Mutating a nanobody against a Brachyspira putative anti-sigma factor antagonist

The starting design is a 124-residue nanobody modelled against a putative anti-sigma factor antagonist from Brachyspira, whose sequence here may represent a single domain. The structures and binding effects described, however plausible, are computed rather than measured.

Target sequence: MAIEFNDAYISIVPEANLCSSEEIYRFANESEEAASIRMPIVILDLKNTKEINSAGIAKILKLYKNLQALKIKLYMMNLNADVEPILKNLLLTYLITKIESVKDLDL

Starting nanobody: EVQLLESGGGEVQPGGSLRLSCAASGFTVGGRIMSWYRQAPGKQREWVSIIFPYGYTNYAESVKGRFTISRDNAKNTLYLQMSSLRAEDTAVYYCARPNPGGKLWSDPSEYGYWGQGTLVTVKP

Co-folded model of the target and the binder:
């Protein structure tokens, strides 16, 4: 239950951290499914993710590249206080736009 | 006002085929996520198939390879082509449109718009 949908976008909502091999494998599979649906907007909602390691970051970058190739816009939201500085220091917040609400997308 | 009207149900022998239609008004089918559900006598409503605006489709395991969801945007109509029908496919079939922000396409509570249903009976 890690993918949410509506008529305008689809959300990937990881249910755990992005650290263990199992967590990262599940996220990669969910990311591939989300891309196959071909909605014009994908939101990565990290509300349940309190930790992320380099392997998890690599999978977020892979998701970004895949969606960019399909001309699908990727956003992220609900970055936890422990996760956001990590992504900001790696400049991912410049690559993947952070939003506060889906209403920011003017849909 | 959003309205959905199913048609095409009827009696069929095992192994037969039927095509169900869902005529929509008040919105454009091609721009929406749409599903088919069914409800057998005495059972809960169960998800059958879904189609997304850009062509992704998915099916319940029990109907994979036998049913095909499609739509015709010019006629504003959703279809379910059913083949290799079995006795357990006997049900009232409904088309449905989800509420905005749905979470799980196989949960009927995520759908706010339903048709009246069309009965499919597969003879024993």
């Amino acid at each position: 239950m890690a993918i949410e949908f509506n008529d305008a976008y689809i959300s990937i909502v990881p249910e755990a951290n992005l650290c263990s091999s199992e967590e990262i494998y599940r996220f990669a599979n969910e990311s591939e499914e989300a891309a196959s649906i071909r909605m014009p907007i994908v939101i990565l909602d990290l509300k349940n993710t309190k930790e992320i390691n380099s392997a998890g970051i690599a999978k977020i970058l892979k998701l970004y590249k895949n969606l960019q190739a399909l001309k699908i816009k990727l956003y992220m939201m609900n970055l936890n206080a422990d996760v956001e500085p990590i992504l900001k220091n790696l400049l991912l917040t410049y690559l993947i736009t952070k939003i506060e609400s889906v209403k920011d997308l003017d849909l | 006002e959003v309205q959905l009207l199913e048609s095409g149900g009827g009696e069929v022998q095992p192994g037969g085929s039927l095509r169900l239609s869902c005529a929509a008004s008040g919105f454009t089918v091609g721009g929406r996520i749409m599903s088919w559900y069914r409800q057998a006598p005495g059972k809960q409503r169960e998800w059958v198939s879904i189609i997304f605006p850009y062509g992704y489709t998915n099916y319940a395991e029990s109907v994979k390879g036998r049913f095909t969801i499609s739509r015709d945007n010019a006629k504003n109509t959703l279809y379910l082509q059913m083949s290799s029908l079995r006795a357990e496919d006997t049900a009232v079939y409904y088309c449905a449109r989800p509420n905005p922000g749905g979470k799980l396409w196989s949960d009927p509570s995520e759908y706010g718009y339903w048709g009246q249903g069309t009965l499919v009976t597969v003879k024993p």

Numbering runs sequentially along each chain, not by an antibody scheme. The nanobody sits across two target segments: a strand and loop from Glu4 to Asp7, and a helix end and loop from Ile37 to Pro40. In the binder's CDR1, Arg32 forms a salt bridge with target Asp7, while Ile33 lies against Phe5 and Asn6 and makes a backbone hydrogen bond to Asp7. In CDR2, Phe52 spans target Phe5 and Ile37, Pro53 meets Met39, Tyr54 covers Arg38 to Pro40, and Tyr56 rests on Ile37. In CDR3, Pro98 and Trp105 contact target Phe5, Gly102 pairs with its backbone, and Lys103 leans on Glu4.

Each trial mutates the template, meaning the best design so far, and is compared with it.

What does Y54S do in CDR2?

Result: It is predicted to strengthen binding. Tyrosine lies across target Arg38, Met39 and Pro40, whereas serine keeps the Met39 contact and hydrogen-bonds to the backbone of Ile37. Helix ends often expose backbone groups, so a short hydroxyl side chain may suit this spot better than a broad ring. Ser54 enters the template.

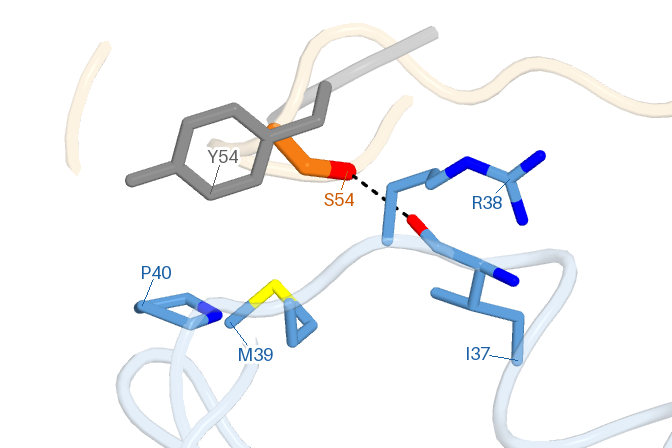
Y54S beside target Ile37 to Pro40, with the old side chain in gray, the new one in orange and target residues in blue. Only one of the repeated predictions is pictured each time, with dashes for its possible hydrogen bonds; only those that persist from model to model count as bonds in the text.

How does S54G/G102A/L104S/W105R fare?

Result: Predicted affinity falls sharply, and the variant cannot be placed reliably on the target. It gives up the Ser54 hydroxyl and replaces the Trp105 ring, which rests on target Phe5, with a charged chain. Either loss could matter, but the four mutations are not separated here. The template stays.

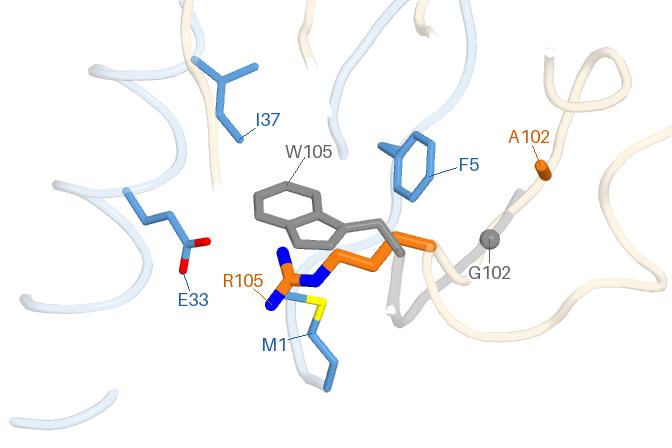
W105R and G102A with target Met1, Phe5, Glu33 and Ile37.

What follows from F52Y/S54I/Y56F/G101E?

Result: This is expected to be a much weaker binder, with no dependable bound model, and it is dropped. In the template, Phe52 sits among the nonpolar target residues Phe5, Ile10 and Ile37, where an added hydroxyl may be hard to bury. Isoleucine also lacks the hydrogen-bonding side chain of Ser54, though no single mutation can be blamed.

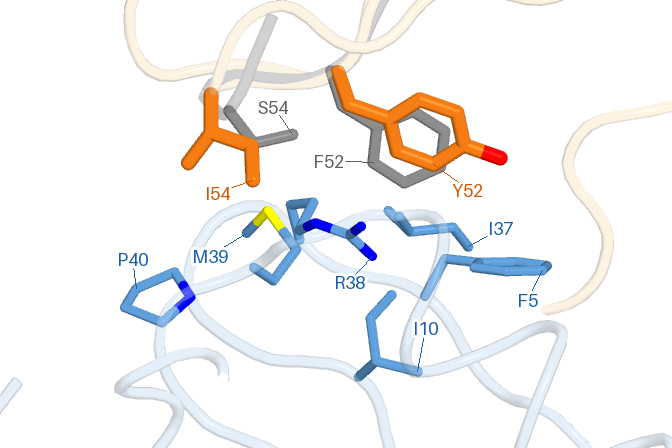
F52Y and S54I laid onto the template's pose, near target Phe5, Ile10 and Ile37 to Pro40.

What is the effect of N99R in CDR3?

Result: It is predicted to be neutral. Neither asparagine nor the longer, positively charged arginine holds a consistent contact with the target, and the template keeps Asn99.

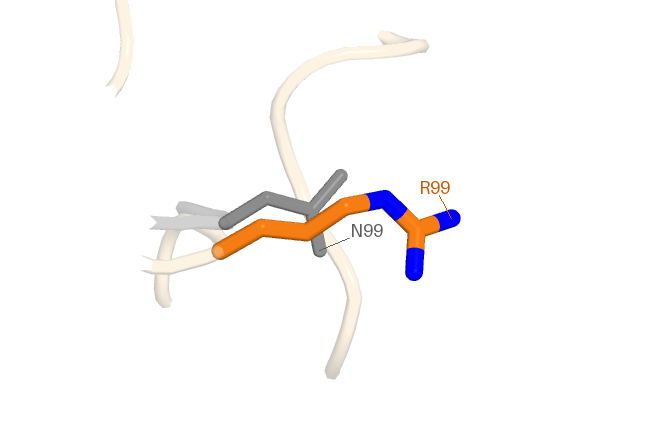
N99R, with no target residue near enough to draw.

How does the pair N58D/N99R compare?

Result: Predicted affinity is about the same. Neither position engages the target steadily, before or after. Binder Trp105 picks up a contact with target Ile37, without evident benefit, and the pair is set aside.

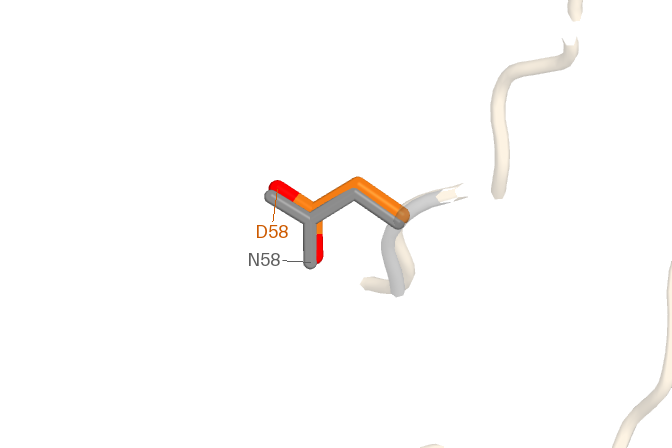
N58D from the paired trial, with no target residue within drawing range.

And N58D by itself?

Result: Predicted binding is essentially unchanged. The amide at this CDR2 position becomes a negative carboxylate, but neither has a lasting partner on the target. Asn58 remains.

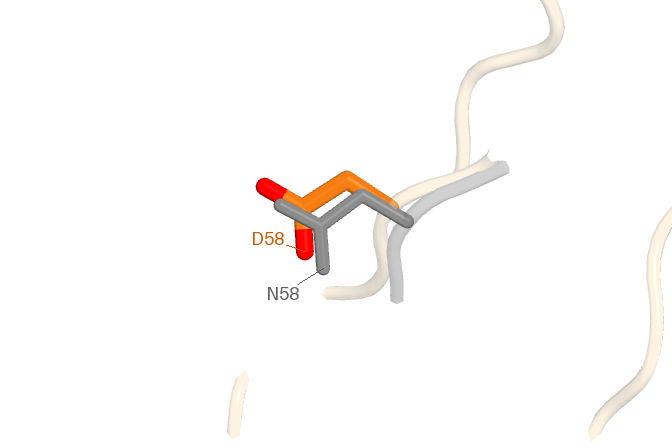
N58D alone, with no target residue close enough to show.

What happens with P53Y in CDR2?

Result: It is predicted to weaken binding greatly, and no convincing bound arrangement emerges. In the template, Pro53 rests against target Asp7. Proline is compact and restricts the backbone, so tyrosine may crowd the target loop or alter the shape of CDR2. Pro53 is retained.

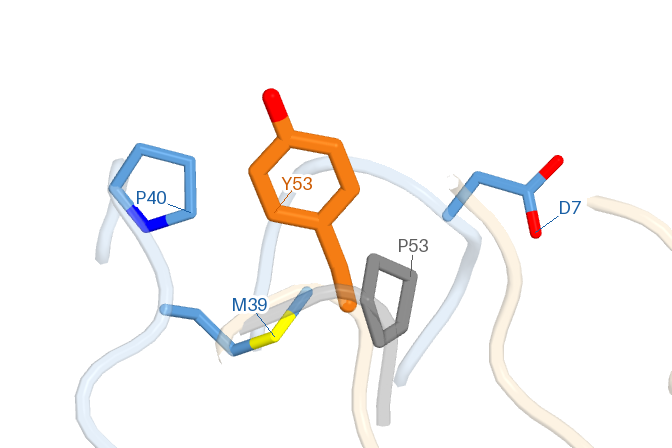
P53Y with target Asp7, Met39 and Pro40.

What does G102A/L104S do in CDR3?

Result: Predicted affinity rises. Ala102 keeps glycine's backbone-to-backbone hydrogen bond with target Phe5, and Ser104 grazes Phe5 where leucine has no regular contact. Nearby, binder Gly101 gains a backbone hydrogen bond to target Asn6, suggesting that the loop settles better along the strand. Both mutations are carried forward, with the credit shared. Their success here points to S54G, W105R or both as the likely trouble in the earlier combination.

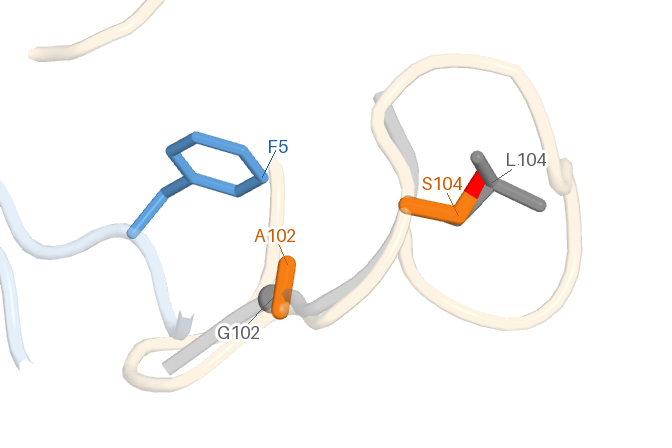
G102A and L104S beside target Phe5.

How does the design respond to R32N in CDR1?

Result: The mutation is predicted to be strongly deleterious, leaving the binder's position uncertain. Arg32 lies against target Asp7 and pairs with its negative charge. Asparagine is shorter and uncharged, so the missing salt bridge is the likely cause. Arg32 stays.

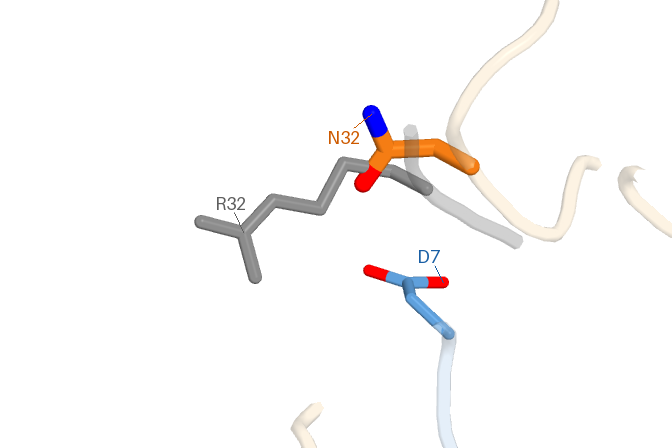
R32N beside target Asp7.

What about its neighbour, G31A?

Result: Predicted affinity holds roughly level. With or without the added methyl group, this residue only brushes target Asp7. The template is unchanged.

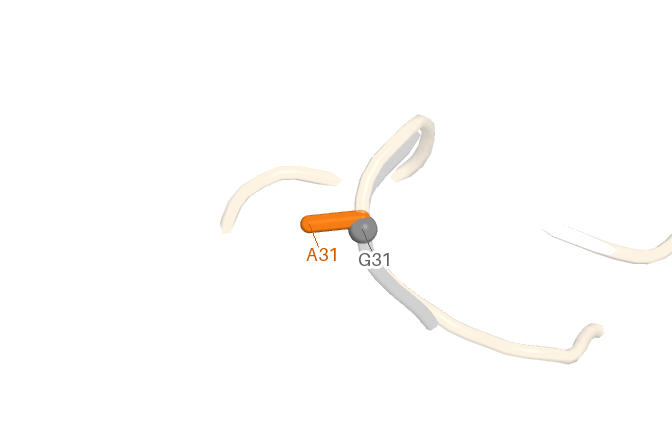
G31A, with no target residue near enough to draw.

What comes of Y56I in CDR2?

Result: Predicted affinity decreases steeply, and the complex can no longer be modelled with confidence. Tyr56 lies on target Ser36 and Ile37 at the helix end. Isoleucine is hydrophobic but shorter and branched, and probably cannot cover that surface as the flat ring does. The template keeps tyrosine.

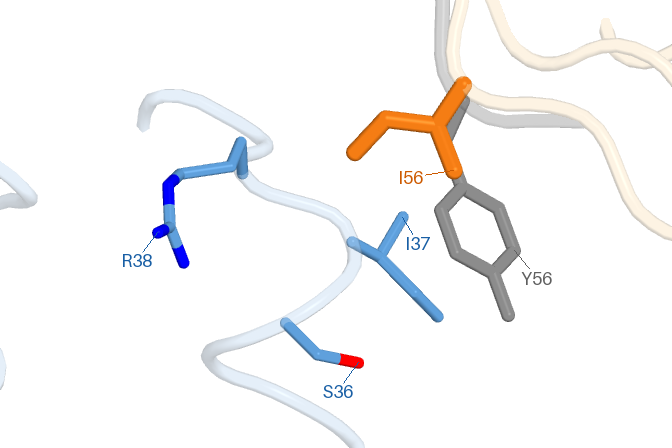
Y56I laid onto the template's pose, near target Ser36, Ile37 and Arg38.

How does P53N/S54W/G101Y/S104K perform?

Result: It is expected to be a far weaker binder, lacks a trustworthy placement, and is discarded. In the template, Pro53 contacts target Asp7 and Met39, Ser54 bonds to the Ile37 backbone, and Gly101 uses its own backbone to bond with Phe5 and Asn6. Large rings at 54 and 101 may obstruct these close approaches, and losing the proline may add to the cost, but the effects cannot be untangled.

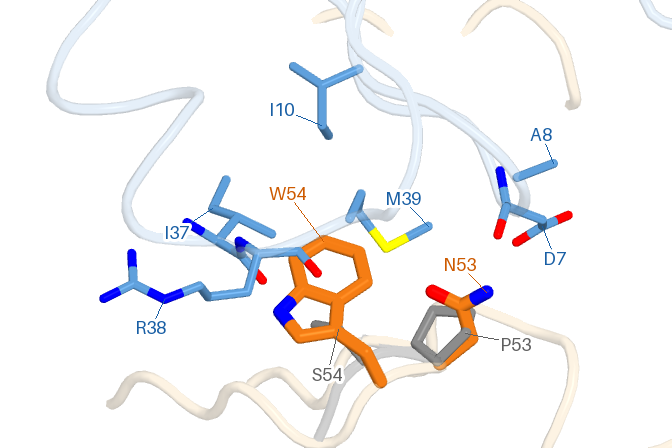
S54W and P53N laid onto the template's pose, near target Asp7, Ala8, Ile10 and Ile37 to Met39.

What is the outcome of G31A/N99R/E110Y/G112D?

Result: The set is predicted to be beneficial, and all four mutations join the template. The contacts do not explain why. Ala31 skims target Asp7 as glycine does, Arg99 loses a faint touch that Asn99 has on target Phe5, and positions 110 and 112 have no stable contact either way. G31A and N99R each look neutral alone, which hints at E110Y, G112D or a combined effect.

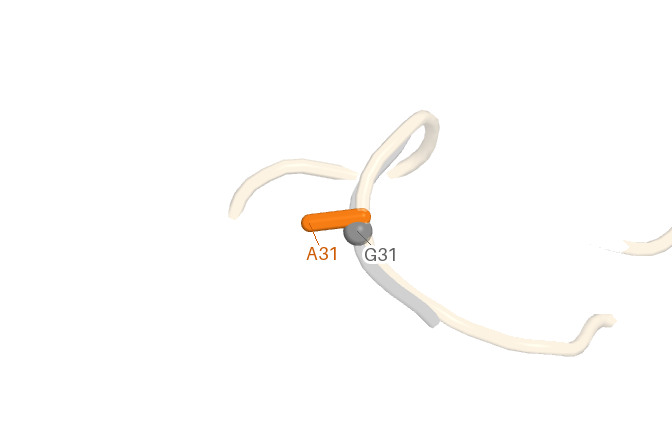
G31A from the combined trial, with no target residue within drawing range.

What does P98L do in CDR3?

Result: Predicted affinity increases, and Leu98 is adopted. Pro98 no longer contacts the target consistently in the template, whereas leucine just reaches target Phe5. Meanwhile, binder Ile33 loses its backbone hydrogen bond to target Asp7, and Pro53 loses its contact with that residue. Longer hydrophobic reach or a freer backbone may help, but the contacts alone do not account for the gain.

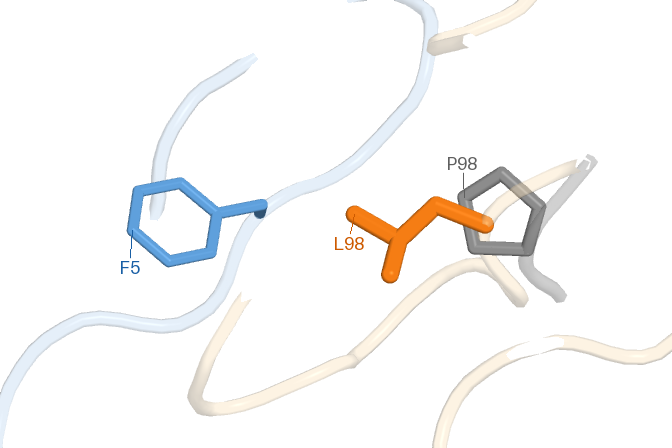
P98L beside target Phe5.

How does S54G/G101L turn out?

Result: It is predicted to weaken binding severely and is not kept. Gly54 loses serine's hydrogen bond to target Ile37 and its contact with Met39, and binder Pro53 also comes away from Met39. Leu101 keeps the backbone pairing with target Phe5 but loses the bond to Asn6. Binder Ile33 regains its bond to target Asp7, apparently too little to compensate. Either mutation, or both, could be responsible.

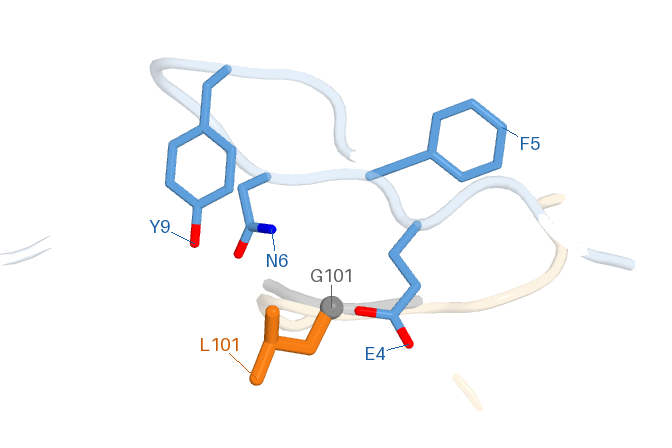
G101L with target Glu4, Phe5, Asn6 and Tyr9.

What is the effect of S104K in CDR3?

Result: It is predicted to be neutral. Lysine, like serine, makes only glancing contact with target Phe5, so this position seems to have room for a longer polar chain. Ser104 stays.

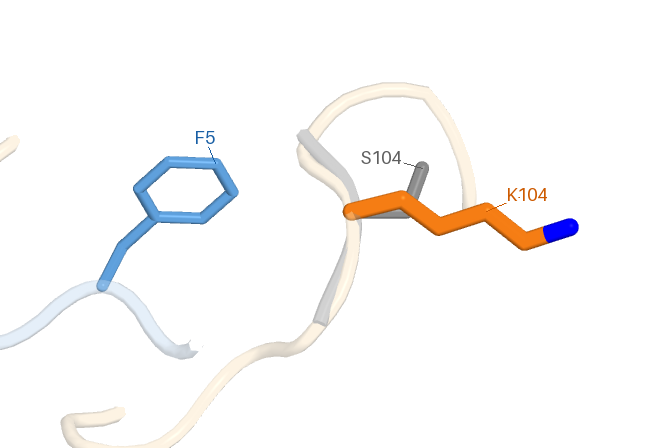
S104K beside target Phe5.

The best design overall carries G31A/Y54S/P98L/N99R/G102A/L104S/E110Y/G112D. It is expected to be a much stronger binder than the starting nanobody, and its interface is modelled with confidence.

Final nanobody: EVQLLESGGGEVQPGGSLRLSCAASGFTVGARIMSWYRQAPGKQREWVSIIFPSGYTNYAESVKGRFTISRDNAKNTLYLQMSSLRAEDTAVYYCARLRPGAKSWSDPSYYDYWGQGTLVTVKP

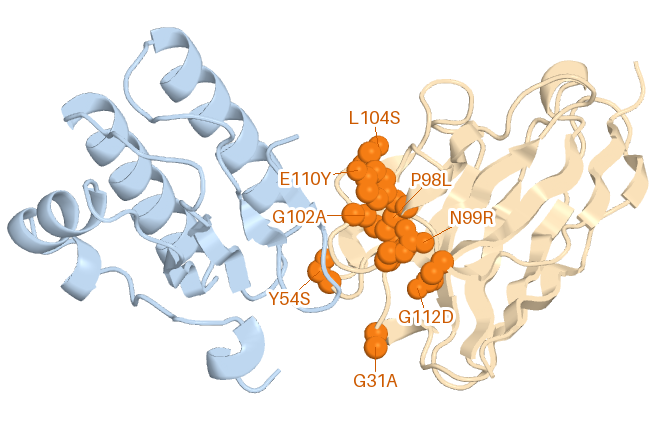
The whole final complex, with the target in pale blue, the binder in pale orange and side chains that differ from the start as orange spheres.

What, then, does this target want from a binder? Along its strand and the following loop, the predictions favor a long, positive side chain at binder position 32 to pair with target Asp7, and small residues, Gly101 and Ala102, whose backbones bond to target Phe5 and, for Gly101, Asn6. Hydrophobic binder residues Ile33, Phe52 and Trp105 gather around Phe5, while Lys103 lies against target Glu4. At the helix end and its loop, they favor a compact Pro53 against target Met39, a small Ser54 that bonds to the target's Ile37 backbone, and an aromatic Tyr56 over target Ser36 and Ile37. Leucine is preferred to proline at binder position 98, while positions 31, 58, 99 and 104 appear tolerant.

The predictions argue most directly against removing the charge of Arg32, putting a bulky ring in place of Pro53, or trading the Tyr56 ring for a branched chain. Replacing Ser54, enlarging Gly101, and making Phe52 or Trp105 more polar also look risky, though that evidence comes only from combined mutations.